Mutations in a minibinder designed against MOB kinase activator 1A

The target was MOB kinase activator 1A.

Target sequence: MSFLFSSRSSKTFKPKKNIPEGSHQYELLKHAEATLGSGNLRQAVMLPEGEDLNEWIAVNTVDFFNQINMLYGTITEFCTEASCPVMSAGPRYEYHWADGTNIKKPIKCSAPKYIDYLMTWVQDQLDDETLFPSKIGVPFPKNFMSVAKTILKRLFRVYAHIYHQHFDSVMQLQEEAHLNTSFKHFIFFVQEFNLIDRRELAPLQELIEKLGSKDR

Starting binder sequence: MSEEDKIEKAIMADLYAKNLYKMYIKKDDKNNRWFYVLLKLYIHVLPVFGFKGSSLLKELIEILEKFEEK

Backbone model:
Amino acid sequence: MSFLFSSRSSKTFKPKKNIPEGSHQYELLKHAEATLGSGNLRQAVMLPEGEDLNEWIAVNTVDFFNQINMLYGTITEFCTEASCPVMSAGPRYEYHWADGTNIKKPIKCSAPKYIDYLMTWVQDQLDDETLFPSKIGVPFPKNFMSVAKTILKRLFRVYAHIYHQHFDSVMQLQEEAHLNTSFKHFIFFVQEFNLIDRRELAPLQELIEKLGSKDR
Amino acid sequence: MSEEDKIEKAIMADLYAKNLYKMYIKKDDKNNRWFYVLLKLYIHVLPVFGFKGSSLLKELIEILEKFEEK
């Protein structure tokens, strides 16, 4: 089965594109296929023994931002002003953008504009040395958990939009396994540390319940 | 192990490899926390996905020990 590593699109996961060290990625993947064990995502998200909670939340938040950025990047040609004139997650959920500092009054905008605002805002948080210090030994701020929860809540909205409005495009590009794995990982992480209020998860509640029951 | 479980684990390994590669590109600062913390993340998750005795995991642990000994 080649659909997992099908790189027929030049947009995603092609190892030859801009990867001088691509052989390392291929070797890790080959090793994973040869040595797959019985581990699961529930164990993968747990705080490792002896590790700092803020460090764990920080690295996983950066990882999910990168995963979501890559996934959305594969379908940006299908997410347009015409197809998505309002940012939504199905007919019952509509999002208006506000960051609380530069844009305090929520604005109604298209999905591509909303997601550009959102991903730009998240990148700015991750680049802020007072929030995500890049030097070893520099402590996270006292409000770090609040910052991380806001980031993850907003990133969830990108998943919700993709699933509700672009899942057919994801399947056309053969990216559904990557999307589902990334979202399952994200949700298990969020659940492990109670990082997103249940009401915010409502747009994908049925999918979340299905993913949990499969894994028991 | 189901085929879905095998695919899930392969995707996770690929995602972790891509993150490690990105951190190699950004290691202009020898004390960069994100390389260090990402290294610890990989050492945690590799055994969960079946890499417990691998030469890769051993190499990553040796790299982490060097970071911690400075």
């Amino acid at each position: 089965m080649s659909f997992l590593f099908s790189s027929r699109s030049s947009k995603t996961f092609k190892p030859k594109k801009n990867i001088p060290e691509g052989s390392h990625q291929y070797e890790l993947l080959k090793h994973a296929e040869a040595t797959l064990g019985s581990g699961n995502l529930r164990q993968a998200v747990m705080l490792p023994e002896g590790e700092d909670l803020n460090e764990w939340i920080a690295v996983n938040t950066v990882d999910f931002f990168n995963q979501i950025n890559m996934l959305y990047g594969t379908i940006t040609e299908f997410c347009t002003e015409a197809s998505c004139p309002v940012m939504s997650a199905g007919p019952r959920y509509e999002y208006h953008w506000a960051d609380g500092t530069n844009i305090k009054k929520p604005i109604k905008c298209s999905a591509p504009k909303y997601i550009d605002y959102l991903m730009t805002w998240v990148q700015d948080q991750l680049d802020d040395e007072t929030l995500f210090p890049s030097k070893i030994g520099v402590p996270f701020p006292k409000n770090f958990m609040s910052v991380a929860k806001t980031i993850l809540k907003r990133l969830f909205r990108v998943y919700a939009h993709i699933y509700h409005q672009h899942f057919d495009s994801v399947m056309q590009l053969q990216e559904e396994a990557h999307l589902n794995t990334s979202f399952k990982h994200f949700i298990f992480f969020v659940q492990e540390f109670n990082l997103i209020d249940r009401r915010e998860l409502a747009p994908l509640q049925e999918l979340i319940e299905k993913l949990g029951s499969k894994d028991r | 192990m189901s085929e879905e479980d095998k695919i899930e684990k392969a995707i996770m390994a690929d995602l972790y490899a891509k993150n490690l590669y990105k951190m190699y590109i950004k290691k202009d600062d020898k004390n960069n926390r994100w390389f260090y913390v990402l290294l610890k993340l990989y050492i945690h998750v590799l055994p969960v996905f079946g890499f417990k005795g691998s030469s890769l995991l051993k190499e990553l642990i040796e790299i982490l020990e060097k970071f911690e000994e400075k």

All structures and outcomes were computed, and none was measured by experiment.

The F49N/G50L candidate was dropped, as it was predicted to bind worse than the starting design, the initial running best. It removed an aromatic ring from helix 2 and a flexible glycine from the following loop. Neither design could be placed reliably on the target, so contacts offered no explanation.

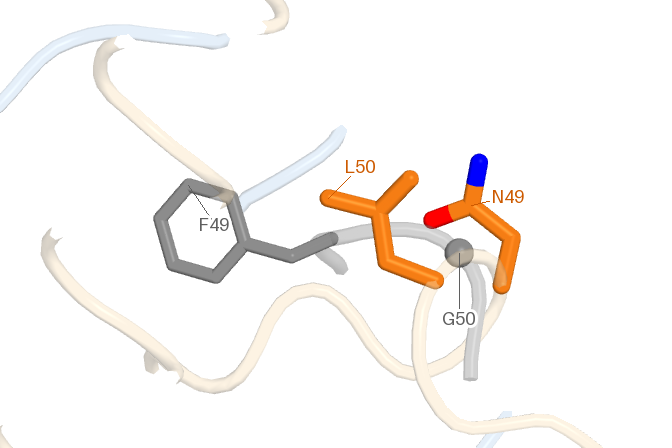
F49N/G50L with the old binder overlaid on the new pose, old side chains gray and new ones orange; no target residue (blue in close-ups) is near enough to draw. Dashes in these pictures mark polar contacts in a single prediction; only those that persist from model to model count as bonds in the text.

On balance, M12Q/K40L/F51Y was a loss for predicted binding. It made helix 1 more polar, removed a charge from helix 2 and added a hydroxyl to the loop. The binder's placement remained uncertain, leaving the cause unknown.

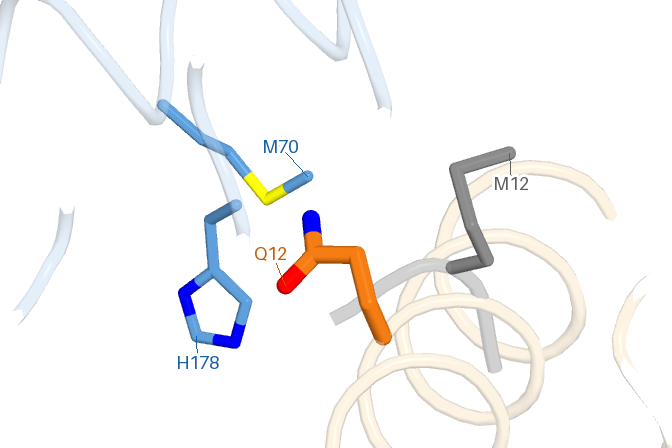
M12Q near target M70 and H178, with the old binder overlaid on the new pose.

With M12I/Y16F/F49L, binding was expected to increase relative to the running best. A defined pose emerged. In helix 1, I12 lay against target L41 and T181, and F16 against target H185; in helix 2, L49 met target N40, L41 and A44. These nonpolar side chains plausibly suited the surface around target L41, although their contributions could not be separated. This candidate became the running best.

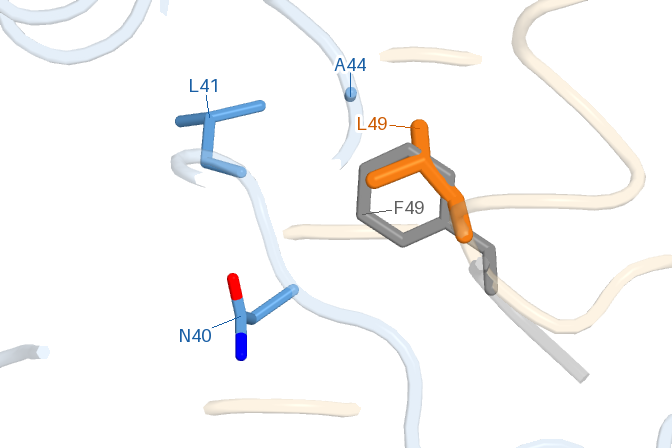
F49L with target N40, L41 and A44.

The binder next received D14N/F51V, and the outcome was a steep decline in predicted binding. D14 in helix 1 had hydrogen-bonded to target H24 and H178 and touched target L28, while loop residue F51 had covered target H31, A32 and T35. The pose became unreliable, perhaps because the histidines favored a charged partner or valine could not span the ring's footprint.

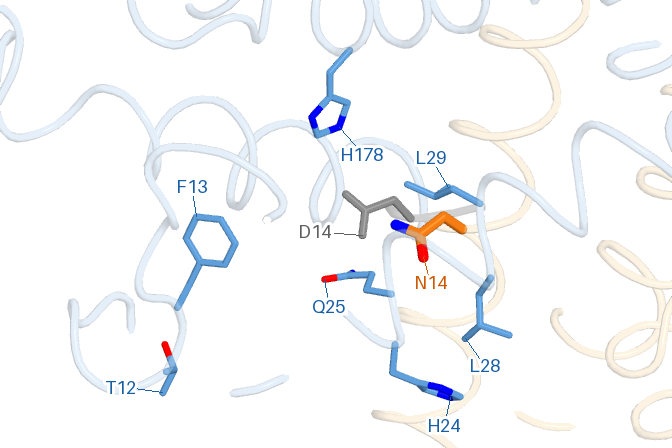
D14N with nearby target residues, including H24, L28 and H178.

Introduced into the binder, D14M/N19R/R33L severely compromised the predicted affinity, and no dependable pose remained. Methionine could not replace the hydrogen bonds of D14. N19 in helix 1 had hydrogen-bonded to target D63 and N66, a geometry the longer arginine might not reproduce, and R33 in helix 2 had rested against target S134.

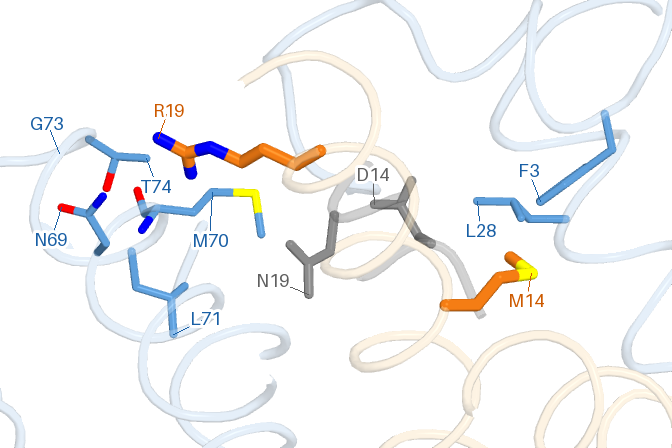
N19R and D14M overlaid on the earlier pose, near target residues including L28, N69 and M70.

The E4L/F51I variant was set aside for weaker predicted binding. E4 in helix 1 had only grazed target K214, whereas F51 had covered target H31, A32 and T35. The pose again became uncertain, consistent with a branched aliphatic residue replacing that ring poorly, though E4L may have contributed.

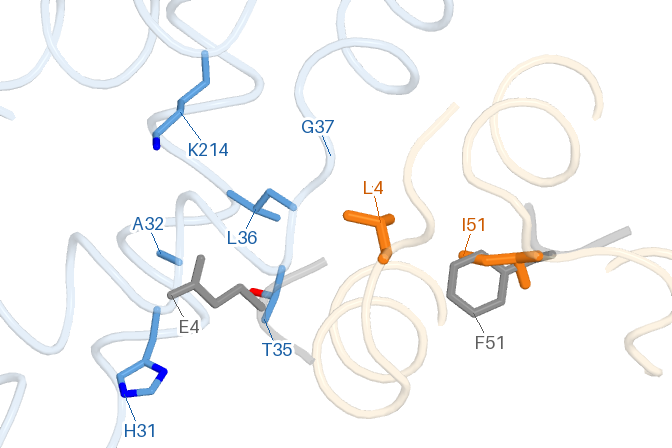
F51I and E4L with target H31, A32, T35, L36, G37 and K214.

Overall, V37A/L38I was a large gain for predicted binding. In helix 2, the smaller A37 kept contact with target V59, and I38 added V59 to the contacts leucine had made with target V62 and D63. Binder R33 gained a salt bridge to target E55, and binder W34 reached target A58 and V59, although binder A17 and F51 lost target F3 and H31, respectively. Together, the mutations probably let the helix seat more snugly. This candidate became the running best.

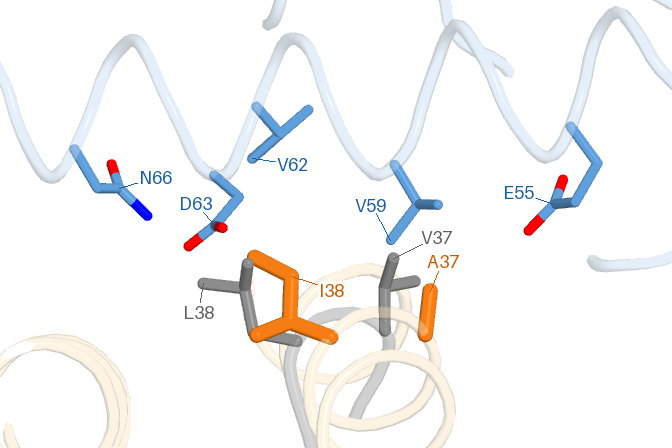
L38I and V37A with target E55, V59, V62, D63 and N66.

Once D14N/Y21I/K52I was introduced, binding was expected to fall far below the running best. In helix 1, position 14 lost target L28 and its hydrogen bond to target H178, and position 21 lost target F5. Loop residue 52, previously free, only brushed target L36. The pose shifted, breaking the salt bridge from binder E8 to target K184, and new contacts from binder R33 and K40 apparently did not compensate.

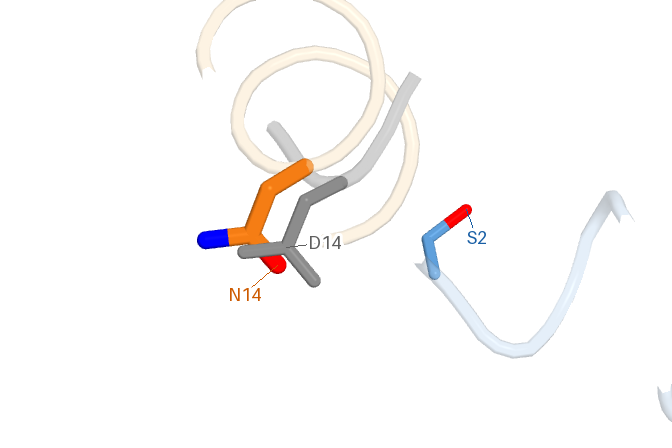
D14N near target S2, with the old binder overlaid on the new pose.

The next change, K9Q/N19L, brought a sharp decline in computed binding. K9 in helix 1 had leaned on target L36, whereas glutamine merely skimmed target G39. L19 touched target N66, Q67 and M70 but could not form asparagine's hydrogen bonds to target D63 and N66. Nonpolar contact appeared to be a poor substitute at this polar site.

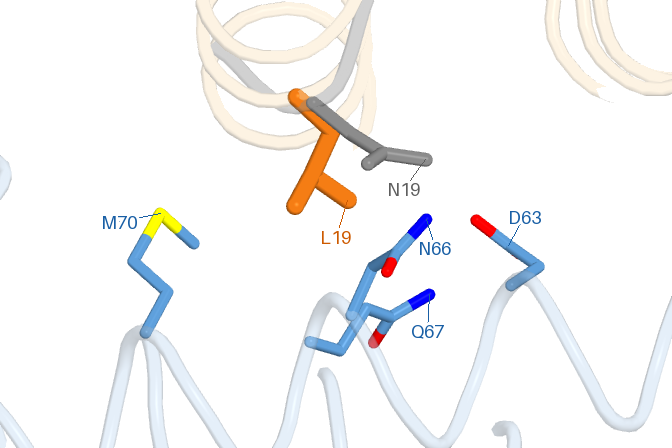
N19L with target D63, N66, Q67 and M70.

K18F/E59Q gave a much lower predicted affinity. K18 in helix 1 had lightly touched target M70 and H178, while F18 sat against target F5 and M70. Position 59 in helix 3 stayed marginal, near target L4. Binder D14 even gained a salt bridge to target R8, so the contacts did not explain the loss.

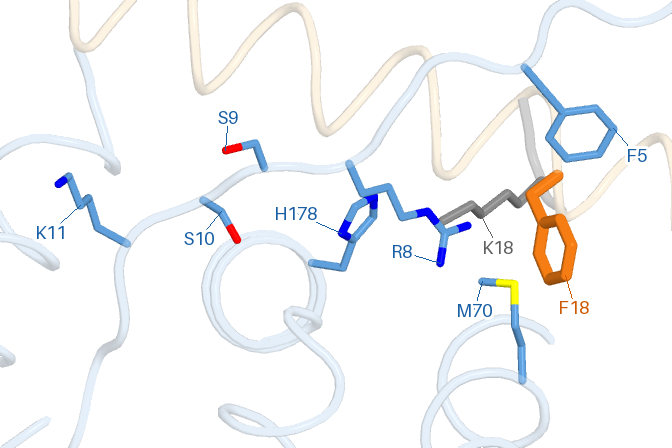
K18F with nearby target residues, including F5, R8, M70 and H178.

The K9V/L56N candidate was discarded, with binding predicted to be worse. The short valine lost lysine's contact with target L36. Position 56 in helix 3 made no lasting target contact in either form, but a polar residue there might have disturbed the fold. Elsewhere, binder F16 lost target H185, and binder K30 lost target D127 and E129.

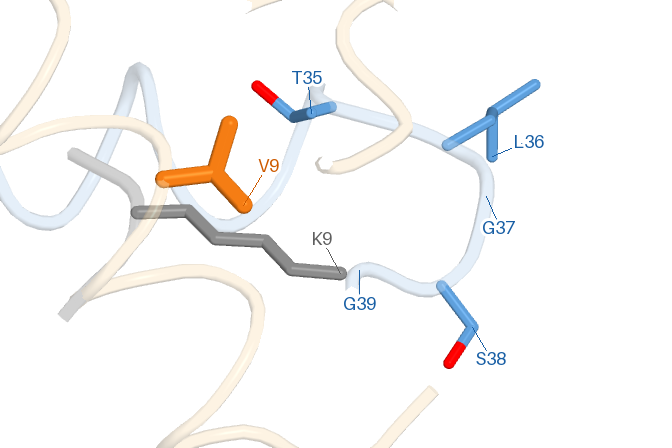
K9V with target residues T35 through G39.

Taken together, A10R/Y21I/S55E amounted to a loss for modelled binding. A10 and Y21 in helix 1 had contacted target L28 and F5, respectively, and S55 in helix 3 had grazed target H31. None of the replacements held a contact, and the pose shifted. Arginine may have been too bulky and charged for the spot beside target L28.

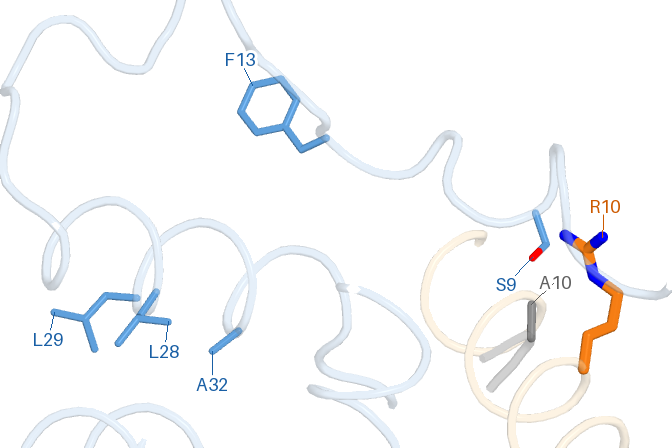
A10R with target S9, F13, L28, L29 and A32.

With E4I/F16W/L56P, binding was expected to drop far below the running best. Position 4 lost faint contacts with target K16 and K214, W16 retained target H185, and P56 newly met target H24. The pose moved, and binder K30 lost its salt bridge to target E129. Proline may have distorted helix 3, or the larger ring may have displaced helix 1.

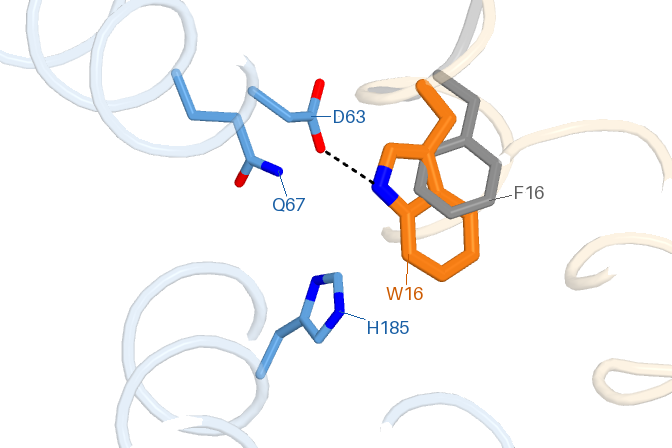
F16W with target D63, Q67 and H185.

The binder was then given F16L/A37S, and predicted binding declined markedly. L16 gave up target H185 and only brushed target D63, while S37 still touched target V59. The pose shifted, separating binder L49 from target N40. Losing the ring and placing a hydroxyl against a nonpolar valine were both plausible causes.

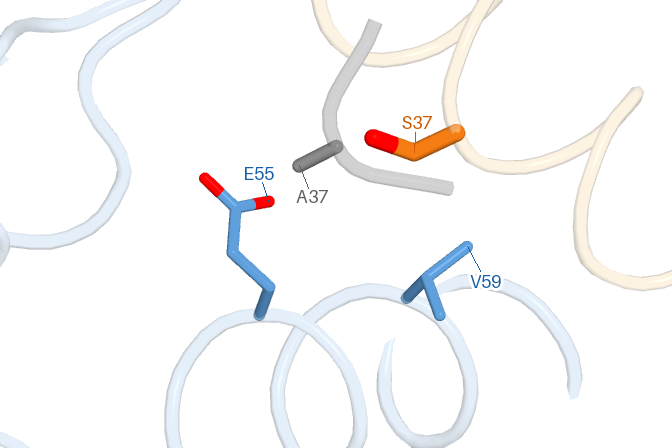
A37S with target E55 and V59.

Introducing E3Q/F16V/K18L into helix 1 greatly reduced the predicted affinity. Q3 removed a like-charge approach to target E33 but also lost target K16. V16 no longer reached target H185, while L18 settled against target M70. The pose changed, and binder E8, I12 and L15 lost target K184, T181 and S182, respectively, suggesting that the helix had loosened along this stretch.

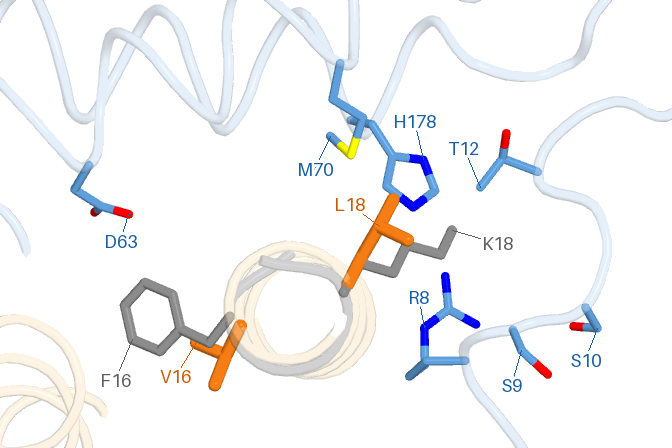
K18L and F16V with nearby target residues, including D63, M70 and H178.

The K9Q/A10R variant was not kept, since it was predicted to bind less well. K9 and A10 had contacted target L36 and L28, respectively, and neither replacement held on to the target. As before, these neighboring positions seemed to favor a long lysine and a small alanine.

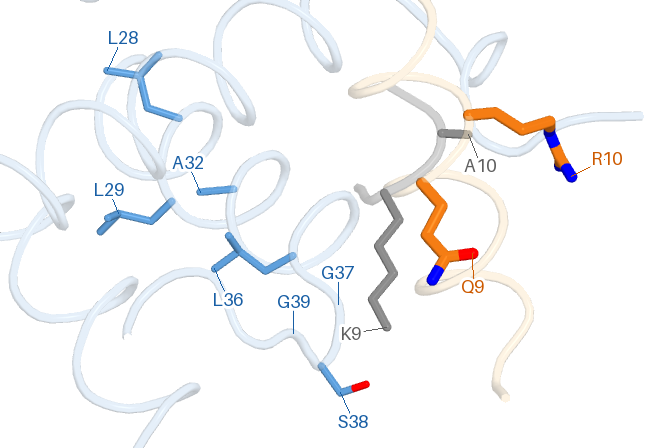
K9Q and A10R with nearby target residues, including L28, A32 and L36.

On the whole, D5E/D28P/K30N was a setback for predicted binding. Position 5 in helix 1 and loop position 28 had no persistent target contact before or after. K30 in helix 2 had formed a salt bridge with target E129, hydrogen-bonded to the backbone of target F132 and touched target D127 and S134. The shorter, neutral asparagine kept none of this, the likeliest cause.

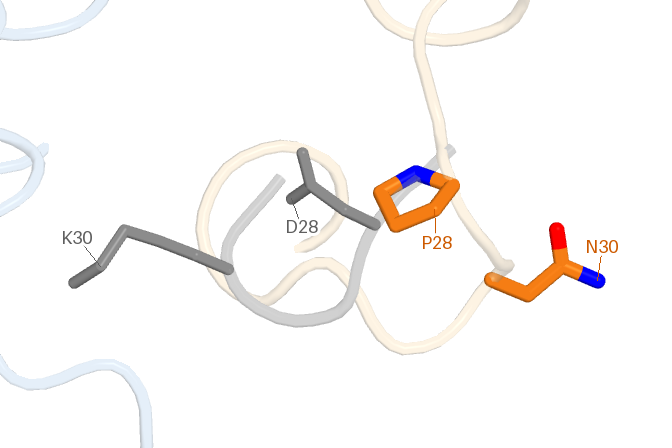
K30N and D28P with the old binder overlaid on the new pose and no target residue near enough to draw.

Once K6R/K30Q/I63R was in place, binding was expected to decrease relative to the running best. Q30 also lost all of lysine's contacts, supporting a role for positive charge at this acidic target loop. However, position 6 in helix 1 lost target E33, position 63 in helix 3 lost target F5, and the pose shifted, so no single cause was isolated.

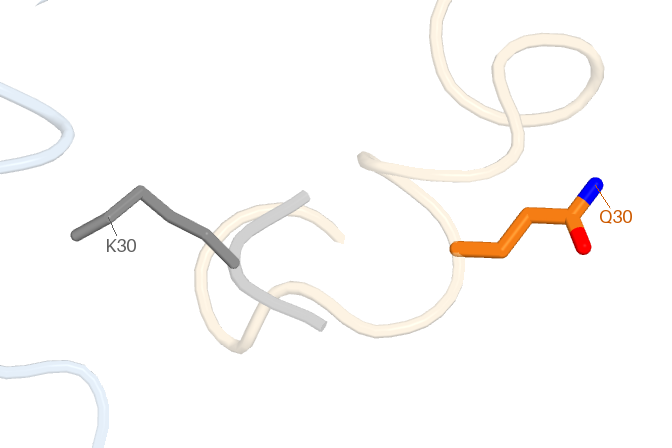
K30Q with the old binder overlaid on the new pose and no target residue within drawing range.

The best design overall carried M12I/Y16F/V37A/L38I/F49L. It had a confidently modelled interface and was predicted to bind far better than the starting design.

Final binder sequence: MSEEDKIEKAIIADLFAKNLYKMYIKKDDKNNRWFYAILKLYIHVLPVLGFKGSSLLKELIEILEKFEEK

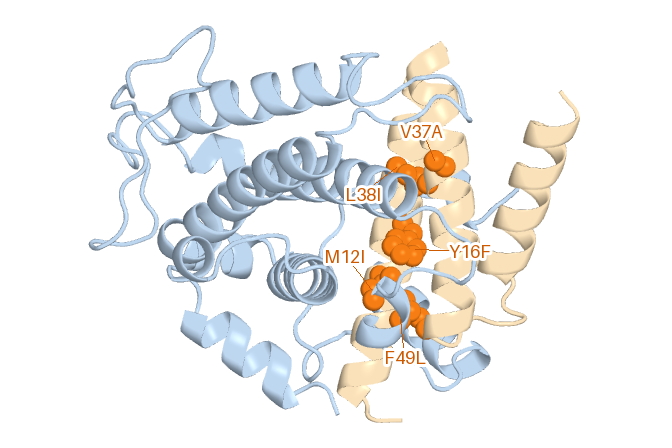
The final complex, with the target pale blue, the binder pale orange and side chains that differ from the start shown as orange spheres.

Because mutations were tested in groups, preferences at single positions remained inferences. The predictions favored an interface carried mainly by binder helices 1 and 2, with aliphatic I12 and L49 around target L41, phenylalanine at 16 against target H185, and a small A37 beside I38 and W34 on the patch around target V59. They also favored a small A10 against target L28, a long K9 and aromatic F51 near target L36, and Y21 against target F5. The preferred polar anchors were binder D14 to target H178, N19 to target D63 and N66, K30 to target E129, and R33 to target E55.

The predictions argued against neutralizing D14 or K30, replacing N19, putting arginine at 10, exchanging F16 for tryptophan or an aliphatic residue, and substituting F51. Added nonpolar contact with target M70, from binder position 18 or 19, appeared only in candidates predicted to bind far worse.